Q: Which residue stands out on this target, the carrier domain of the nonribosomal peptide synthetase ataP from Aspergillus terreus?

A: The serine just after a glycine pair and a histidine, where carrier domains typically bear their phosphopantetheine arm.

Q: Here is the target sequence: MQINIRNEIARELNVPTTELDDSLSFTALGGHSLSALRLVSICKRIGLSLAVGELLHDIPIKDIISRSTGMY

And here is the starting nanobody: QVQLVESGGGSVQAGGSLRLSCAASGTTFNFVTVGWFRQAPGKEREGVAALRVAKGAPYYADSVKGRFTVSLDNAKNTVYLQMNSLKPEDTALYYCAALVLVPGPDGGDEVELYWGQGTQVTVSA

Predicted structure:
């Protein structure tokens, strides 16, 4: 689950999964409101539960991933 | 639990304008992010415009910048897309999407994604 969520975040940010710096926020890596909506839509379609409320806040991606597996 | 209903689509000649509306209804909710997507025949669905409600800063795809404006009327729970200087390339089925905050089972809030059914926009040369 967490690896799949990480992969989808990396894909949306157009970075290789191995190069994703998950100590940074989605927005710090170039994410925005449109890419956030697309990411949430993709994740829901493939059955991944993403903690989407925090995606556009200045919160590290690693924390978003952790909250996604524990809440939804 | 939340429904999004688009309206305002139709046929227009190139250079014309249309305003799409997306009315939200359902249980108590607050918008987090709202946006518009479109899908032309034979193409993938693409993002058009989005607005992060708390920040008020819209984001637009390069193909529509300067021509389209996304906005939200919180009092009416309605998202708008003003489309000016329309081109045949803008012909597509337009969908609204919303991330909304809804009450959760333990009194906490949950974020849910909702989509509308789509409204057709056709721009003739």
């Amino acid at each position: 689950m967490q690896i799949n969520i990480r992969n989808e975040i990396a894909r949306e940010l157009n970075v290789p999964t191995t190069e994703l710096d998950d100590s940074l926020s989605f927005t710090a890596l170039g994410g925005h409101s449109l890419s956030a909506l697309r990411l949430v839509s993709i994740c829901k379609r493939i059955g991944l539960s993403l903690a989407v409320g925090e995606l556009l806040h200045d919160i590290p991606i690693k924390d978003i991933i952790s909250r996604s597996t524990g809440m939804y | 639990q939340v429904q999004l209903v688009e309206s305002g689509g139709g046929s227009v000649q190139a250079g014309g304008s249309l305003r799409l509306s997306c009315a939200a209804s359902g249980t108590t909710f607050n918008f987090v992010t709202v946006g518009w997507f479109r899908q032309a025949p034979g193409k993938e669905r693409e993002g058009v415009a989005a607005l992060r409600v708390a920040k008020g800063a819209p984001y637009y795809a390069d193909s529509v910048k300067g021509r389209f404006t996304v906005s939200l009327d919180n009092a009416k729970n309605t998202v708008y897309l003003q489309m000016n200087s329309l081109k045949p390339e803008d012909t597509a089925l337009y969908y609204c999407a919303a991330l909304v905050l809804v009450p959760g089972p333990d009194g906490g809030d949950e974020v849910e994604l909702y989509w509308g059914q789509g409204t057709q926009v056709t721009v003739s040369a």

How should I read the comparisons?

A: Every structure and every change in binding is computed, not measured. Each design modifies the baseline, meaning the best design so far. Numbering runs sequentially along each chain and follows no antibody scheme.

Q: True or false: Arg52→Val + Tyr59→Val + Val111→Arg changes binding very little.

A: False; predicted binding deteriorates. Binder positions 52 and 59 lie in CDR2, and 111 in CDR3. Neither this design nor the start can be placed reliably on the target, so contacts offer no explanation. The start remains the baseline.

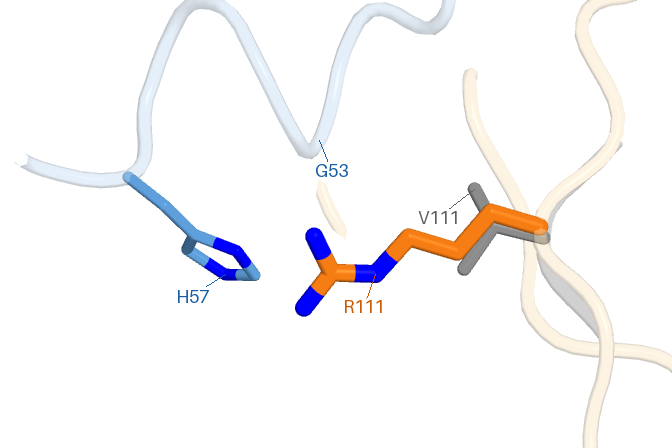
Val111→Arg near target Gly53 and His57, with the old binder laid onto the new pose, the old side chain gray, the new one orange and target residues blue. In every panel, a dashed line is a polar contact in that particular model; some don't hold up in repeat predictions, and the text doesn't count them.

Q: Is Tyr59→His + Leu101→Glu + Glu112→Asp a stronger or weaker binder than the baseline?

A: Stronger, by prediction, and a definite binding mode emerges. His59 hydrogen-bonds to target His32 and rests against it and Leu34. In CDR3, Asp112 forms a salt bridge with target Lys44, while Glu101 has no consistent partner. The polar pairings plausibly help orient the nanobody, though no replacement is isolated. All three carry forward.

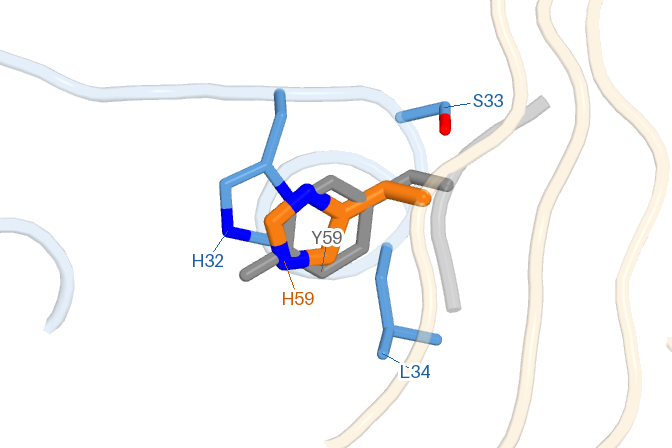
Tyr59→His beside target His32, Ser33 and Leu34.

Q: Val100→Ala: keep or toss, binding-wise?

A: Either; modelled binding is about the same. Neither side chain at this CDR3 position steadily engages the target. The baseline retains valine.

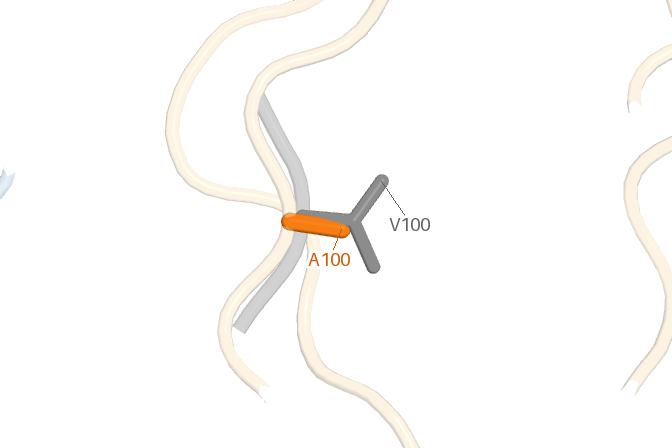
Val100→Ala, with no target residue close enough to draw.

Q: Is the effect of Val34→Thr + Gly35→Ser + Leu113→Phe on affinity positive, negative or null?

A: Strongly negative in the prediction, with no reliable placement left. In the baseline, CDR1's Val34 and Gly35 graze target Leu37, while CDR3's Leu113 lies against target Val40 and Ser41 and makes a backbone hydrogen bond to Lys44. Added polarity near a leucine, or added bulk, could be responsible. None is kept.

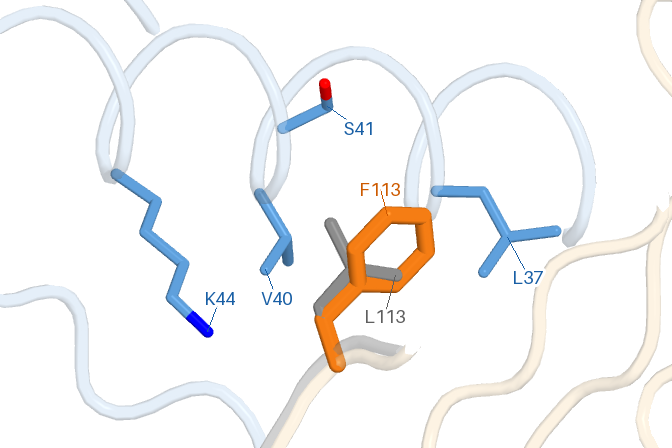
Leu113→Phe laid onto the earlier pose, with target Leu37, Val40, Ser41 and Lys44.

Q: True or false: Val34→Ala makes little difference to binding.

A: True, as computed. Alanine skims target Leu37 just as valine does, and binder Leu113 trades its hydrogen bond to target Lys44 for packing against it. The baseline stands.

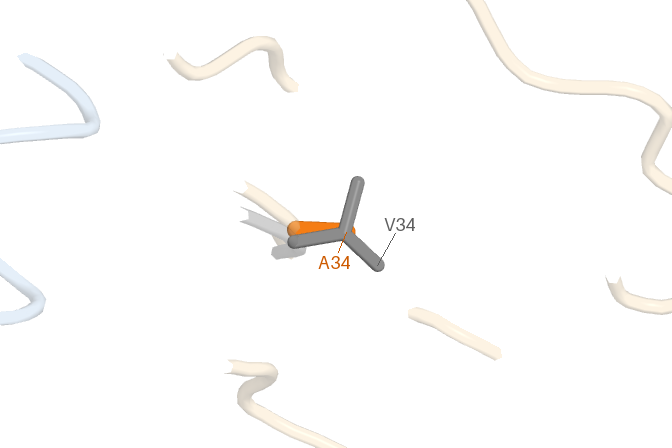
Val34→Ala, with no target residue within drawing range.

Q: Does Gly35→Tyr + Leu99→Phe + Leu113→Ile make a stronger or weaker binder?

A: Far weaker by prediction, so it is dropped. The baseline's Leu99, in CDR3, covers target Leu37 and Val40, and Leu113 shares that Val40. Two new rings may overcrowd this helix face, but the modelled complex is too uncertain to show it.

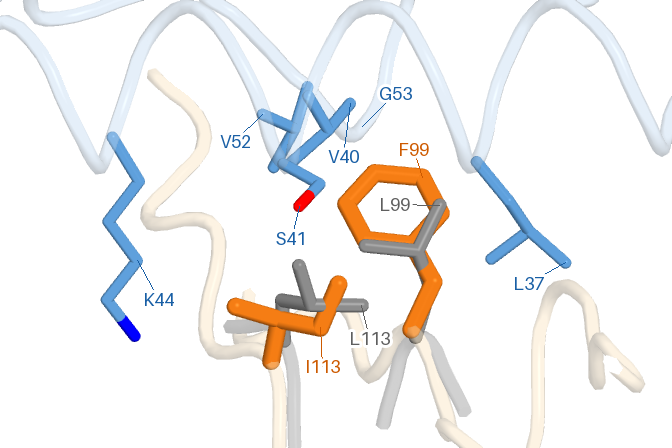
Leu99→Phe + Leu113→Ile laid onto the earlier pose, near target Leu37, Val40, Ser41 and Lys44.

Q: Leu51→Thr + His59→Leu + Leu99→Phe: keep or toss?

A: Toss; predicted binding worsens sharply and the placement becomes uncertain. Leu51 in CDR2 only brushes target Ser33 in the baseline, but leucine at 59 cannot reproduce a side-chain hydrogen bond to target His32. Phe99 now features in two large losses, which suggests crowding without proving it.

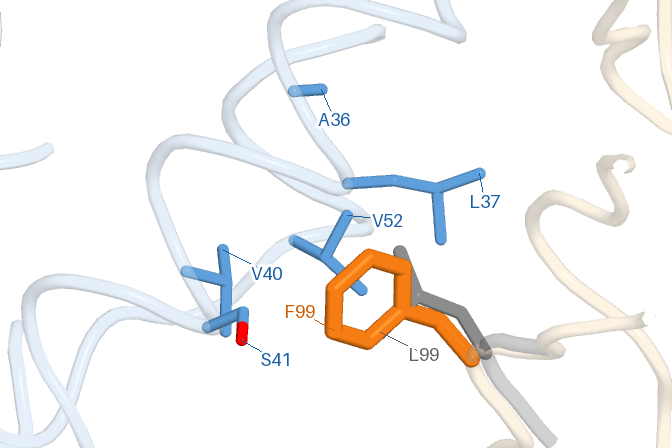
Leu99→Phe with target Ala36, Leu37, Val40, Ser41 and Val52.

Q: Is Phe29→Tyr + Thr33→Tyr + Arg52→Asn positive, negative or null for affinity?

A: Positive, as modelled, and all three join the baseline. In CDR1, Thr33 meets target Ser33 and Leu37, whereas Tyr33 also reaches Ala36 and Leu56. Arg52 lies against target Leu56 and hydrogen-bonds to its backbone; the shorter Asn52 merely grazes target Ser33. Binder Val32 and Val111 close in on that leucine, although Ala50 loses a backbone hydrogen bond to the serine. Position 29 has no steady contact either way. Broader nonpolar coverage probably outweighs the lost bonds.

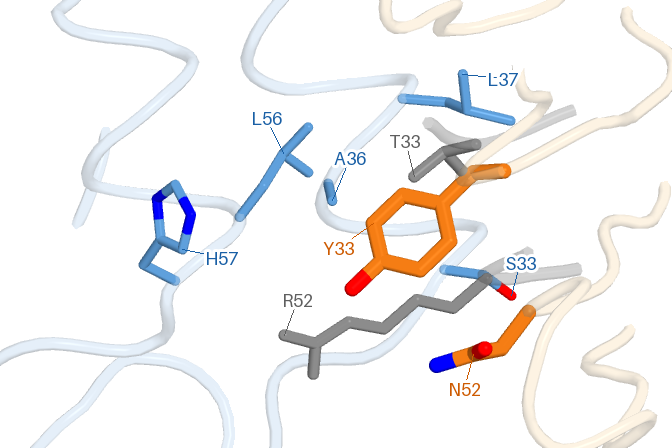
Thr33→Tyr + Arg52→Asn with target Ser33, Ala36, Leu37 and Leu56.

Q: True or false: Tyr33→Thr + Asn52→Arg + Asp112→Glu leaves binding much as it is.

A: False; computed binding declines, and the baseline holds. Both hydrogen bonds return, but binder positions 32, 33 and 111 let go of target Leu56, with Val111 meeting target Gly53 instead. Glu112 also lacks the salt bridge to target Lys44, hinting that length matters as well as charge.

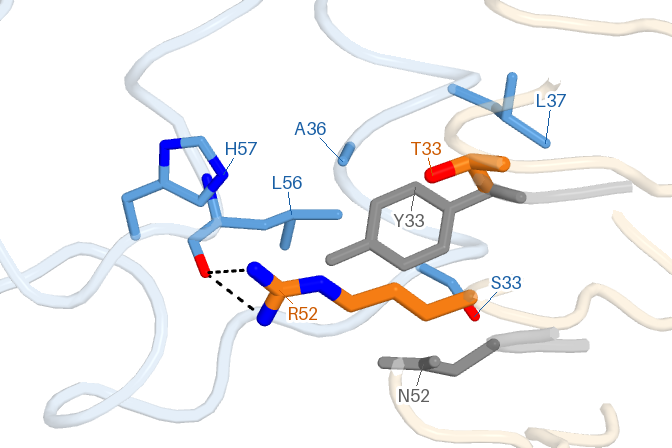
Tyr33→Thr + Asn52→Arg with target Ser33, Ala36, Leu37, Leu56 and His57.

Q: Is Val34→Leu + Val100→Ala stronger or weaker than the baseline?

A: Stronger in the prediction, so both carry forward. Binder Leu34 still only skims target Leu37, and Ala100 has no steady partner. The gains lie elsewhere: Ala50 recovers its backbone hydrogen bond to target Ser33, and Val111 adds target Gly53. The effect may be indirect, through how the loops settle.

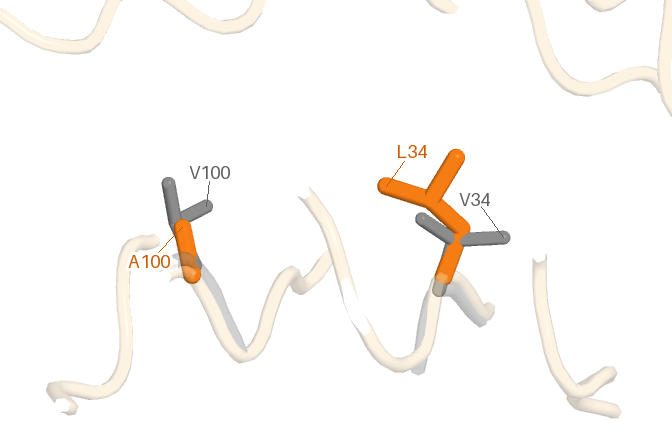
Val34→Leu + Val100→Ala, with no target residue near enough to show.

Q: Keep or toss Ala57→Val + His59→Trp + Asp112→Glu?

A: Toss; expected binding falls steeply, with no dependable complex. In the baseline's CDR2, Ala57 brushes target Ser33 and His59 leans on target His32. Larger side chains may not fit there, and Asp112's salt bridge is put at risk too.

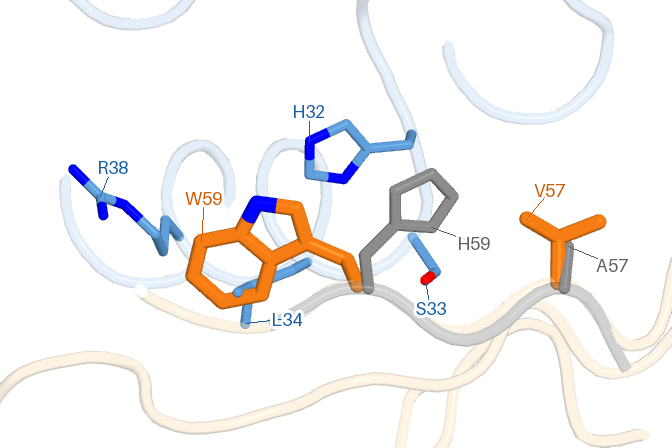
His59→Trp + Ala57→Val laid onto the earlier pose, with target His32, Ser33, Leu34 and Arg38.

Q: Is the effect of the binder's Leu34→Ala positive, negative or null?

A: Negative for predicted affinity, so leucine stays. Both residues only graze target Leu37, so contacts don't explain it. Since alanine and valine are on par in an earlier baseline, leucine's greater size may support the nanobody from within.

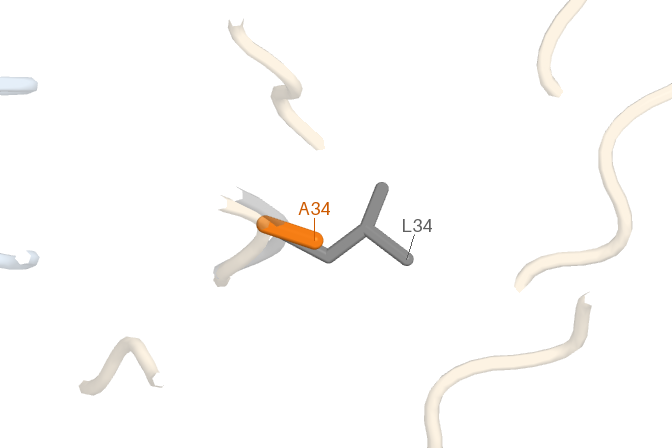
Leu34→Ala, with no target residue close enough to appear.

Q: True or false: Tyr33→Thr + Asn52→Arg changes binding very little.

A: False; modelled binding deteriorates even with Asp112 intact. Thr33 misses target Ala36 and Leu56. Arg52 regains that leucine, but binder Val32 and Val111 lose it, and framework Trp115 leaves target Ser41. Tyr33 and Asn52 stay, supported as a pair.

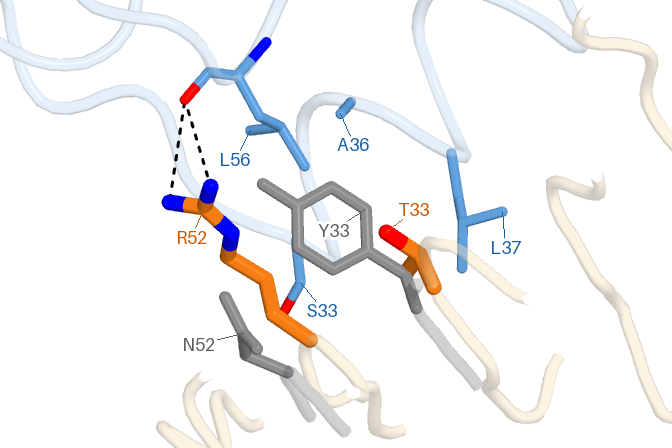
Tyr33→Thr + Asn52→Arg beside target Ser33, Ala36, Leu37 and Leu56.

Q: Stronger or weaker with Gly35→Arg + Asp112→Met + Leu113→Arg?

A: Much weaker by prediction, with no trustworthy placement, and it is discarded. Methionine removes the charge paired with target Lys44. The arginines would bring bulk and positive charge toward target Leu37 and toward Val40, Ser41 and Lys44, the patch under binder Leu113. Any of these could hurt.

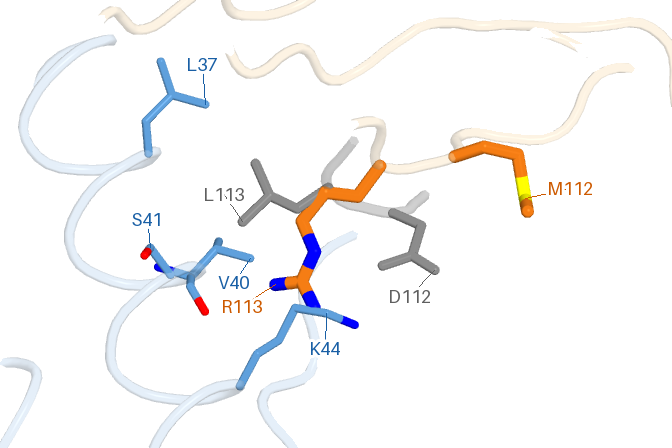
Leu113→Arg + Asp112→Met laid onto the earlier pose, with target Leu37, Val40, Ser41 and Lys44.

Q: Val32→Tyr + Tyr33→Thr + Leu113→Phe: keep or toss?

A: Toss; computed binding worsens greatly. Tyr32 meets target Gly53 instead of Leu56, and binder positions 33 and 111 lose that leucine too. Phe113 and Ala50 add contact with target Leu37, while Trp115 loses target Ser41. A tyrosine next door apparently cannot stand in for Tyr33, though Phe113 may share the blame.

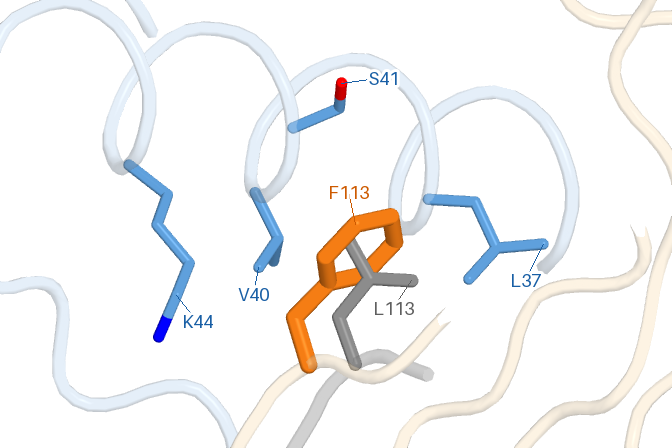
Leu113→Phe against target Leu37, Val40, Ser41 and Lys44.

Q: Is Ala50→Gln positive, negative or null?

A: Strongly negative for predicted affinity; this replacement alone leaves no reliable complex. Ala50, in CDR2, nestles against target Ser33 and Leu34, with a backbone hydrogen bond to the serine. Such a close approach probably leaves no room for glutamine. Alanine stays.

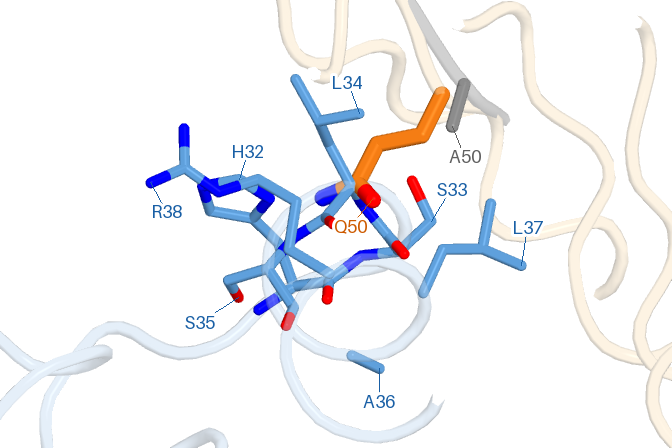
Ala50→Gln laid onto the earlier pose, with target His32 through Arg38.

Q: True or false: Val111→Ser hardly alters binding.

A: False; predicted binding improves, and Ser111 enters the baseline. Valine touches target Val52, Gly53 and Leu56, while serine keeps only Val52. However, Glu101 now hydrogen-bonds to target His57, Leu99 reaches target Ala36, and framework Phe37 meets target Ser41. The smaller, polar residue may let CDR3 seat better.

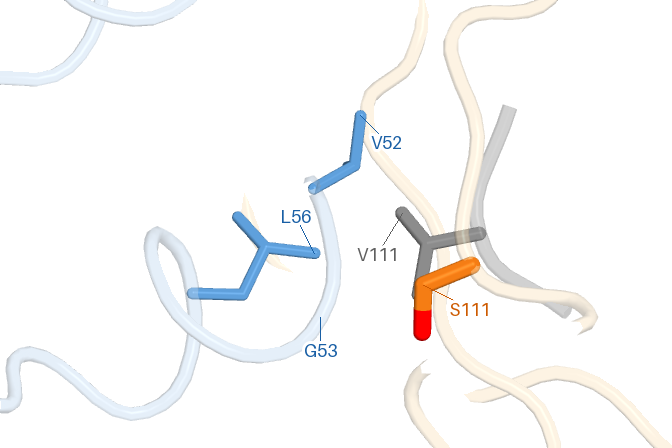
Val111→Ser with target Val52, Gly53 and Leu56.

Q: Is Phe31→Leu a stronger or weaker binder?

A: Neither; it is modelled about on par. This CDR1 position has no lasting target contact with either side chain, and the baseline keeps phenylalanine.

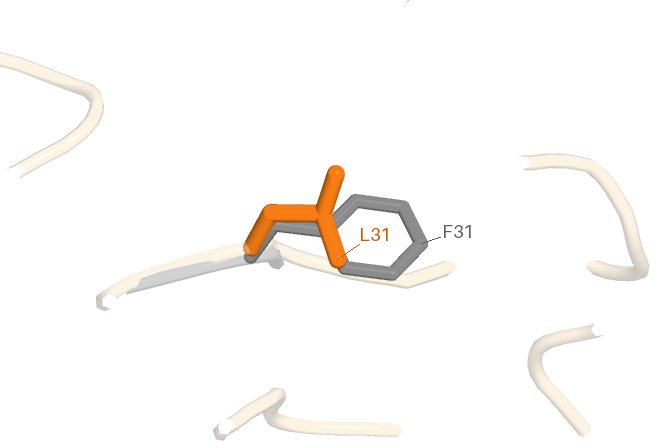
Phe31→Leu, with no target residue near enough to draw.

Q: Tyr33→Leu + Leu99→Trp + Asp112→Ser: keep or toss?

A: Toss; predicted binding is far worse. Leu33 retains tyrosine's partners, but Trp99 gives up target Ala36, Leu37 and Leu56, keeping Val40 and adding Val52. Ser112 loses the salt bridge to target Lys44. Framework Glu44 also parts from target Arg45, Glu101 from target His57, and Val32 from target Leu56. A new backbone hydrogen bond between Ala57 and target Ser33 seems too little compensation.

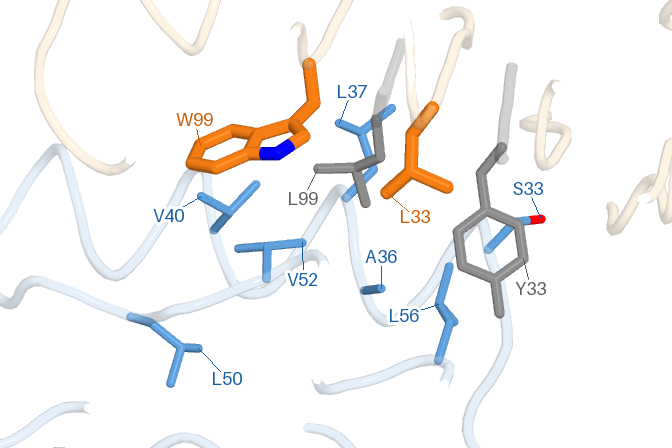
Tyr33→Leu + Leu99→Trp with target Ser33, Ala36, Leu37, Val40, Val52 and Leu56.

Q: Which design comes out best overall?

A: The baseline reached with Val111→Ser, which has a confidently modelled interface and far better predicted binding than the start. It carries Phe29→Tyr + Thr33→Tyr + Val34→Leu + Arg52→Asn + Tyr59→His + Val100→Ala + Leu101→Glu + Val111→Ser + Glu112→Asp.

Its sequence is: QVQLVESGGGSVQAGGSLRLSCAASGTTYNFVYLGWFRQAPGKEREGVAALNVAKGAPHYADSVKGRFTVSLDNAKNTVYLQMNSLKPEDTALYYCAALAEVPGPDGGDESDLYWGQGTQVTVSA

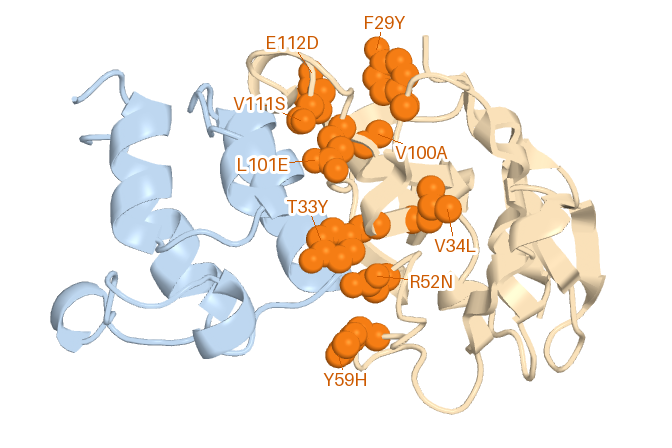
The whole final complex, with the target pale blue, the binder pale orange and side chains that differ from the start as orange spheres.

Q: So what does this target want from a binder?

A: The predictions favor nonpolar cover over target Ala36, Leu37, Val40 and Leu56, supplied by binder Val32, Leu99, Leu113 and Tyr33, the last paired with a short Asn52. Framework Phe37 and Trp115 extend that cover to target Ser41. Around target His32 and Ser33, they favor His59 and a small Ala50, with backbone hydrogen bonds at binder positions 50 and 51.

At the rim they favor acidic side chains: Asp112 for target Lys44, Glu44 for target Arg45 and Glu101 for target His57. They also prefer serine at binder position 111 and leucine at 34, probably for indirect reasons.

The clearest thing to avoid is extra bulk at binder position 50. Designs with larger residues at 35, aromatic rings at 99 or 113, or a substitute for His59 or Asp112 also fare poorly, although those warnings all come from combined replacements.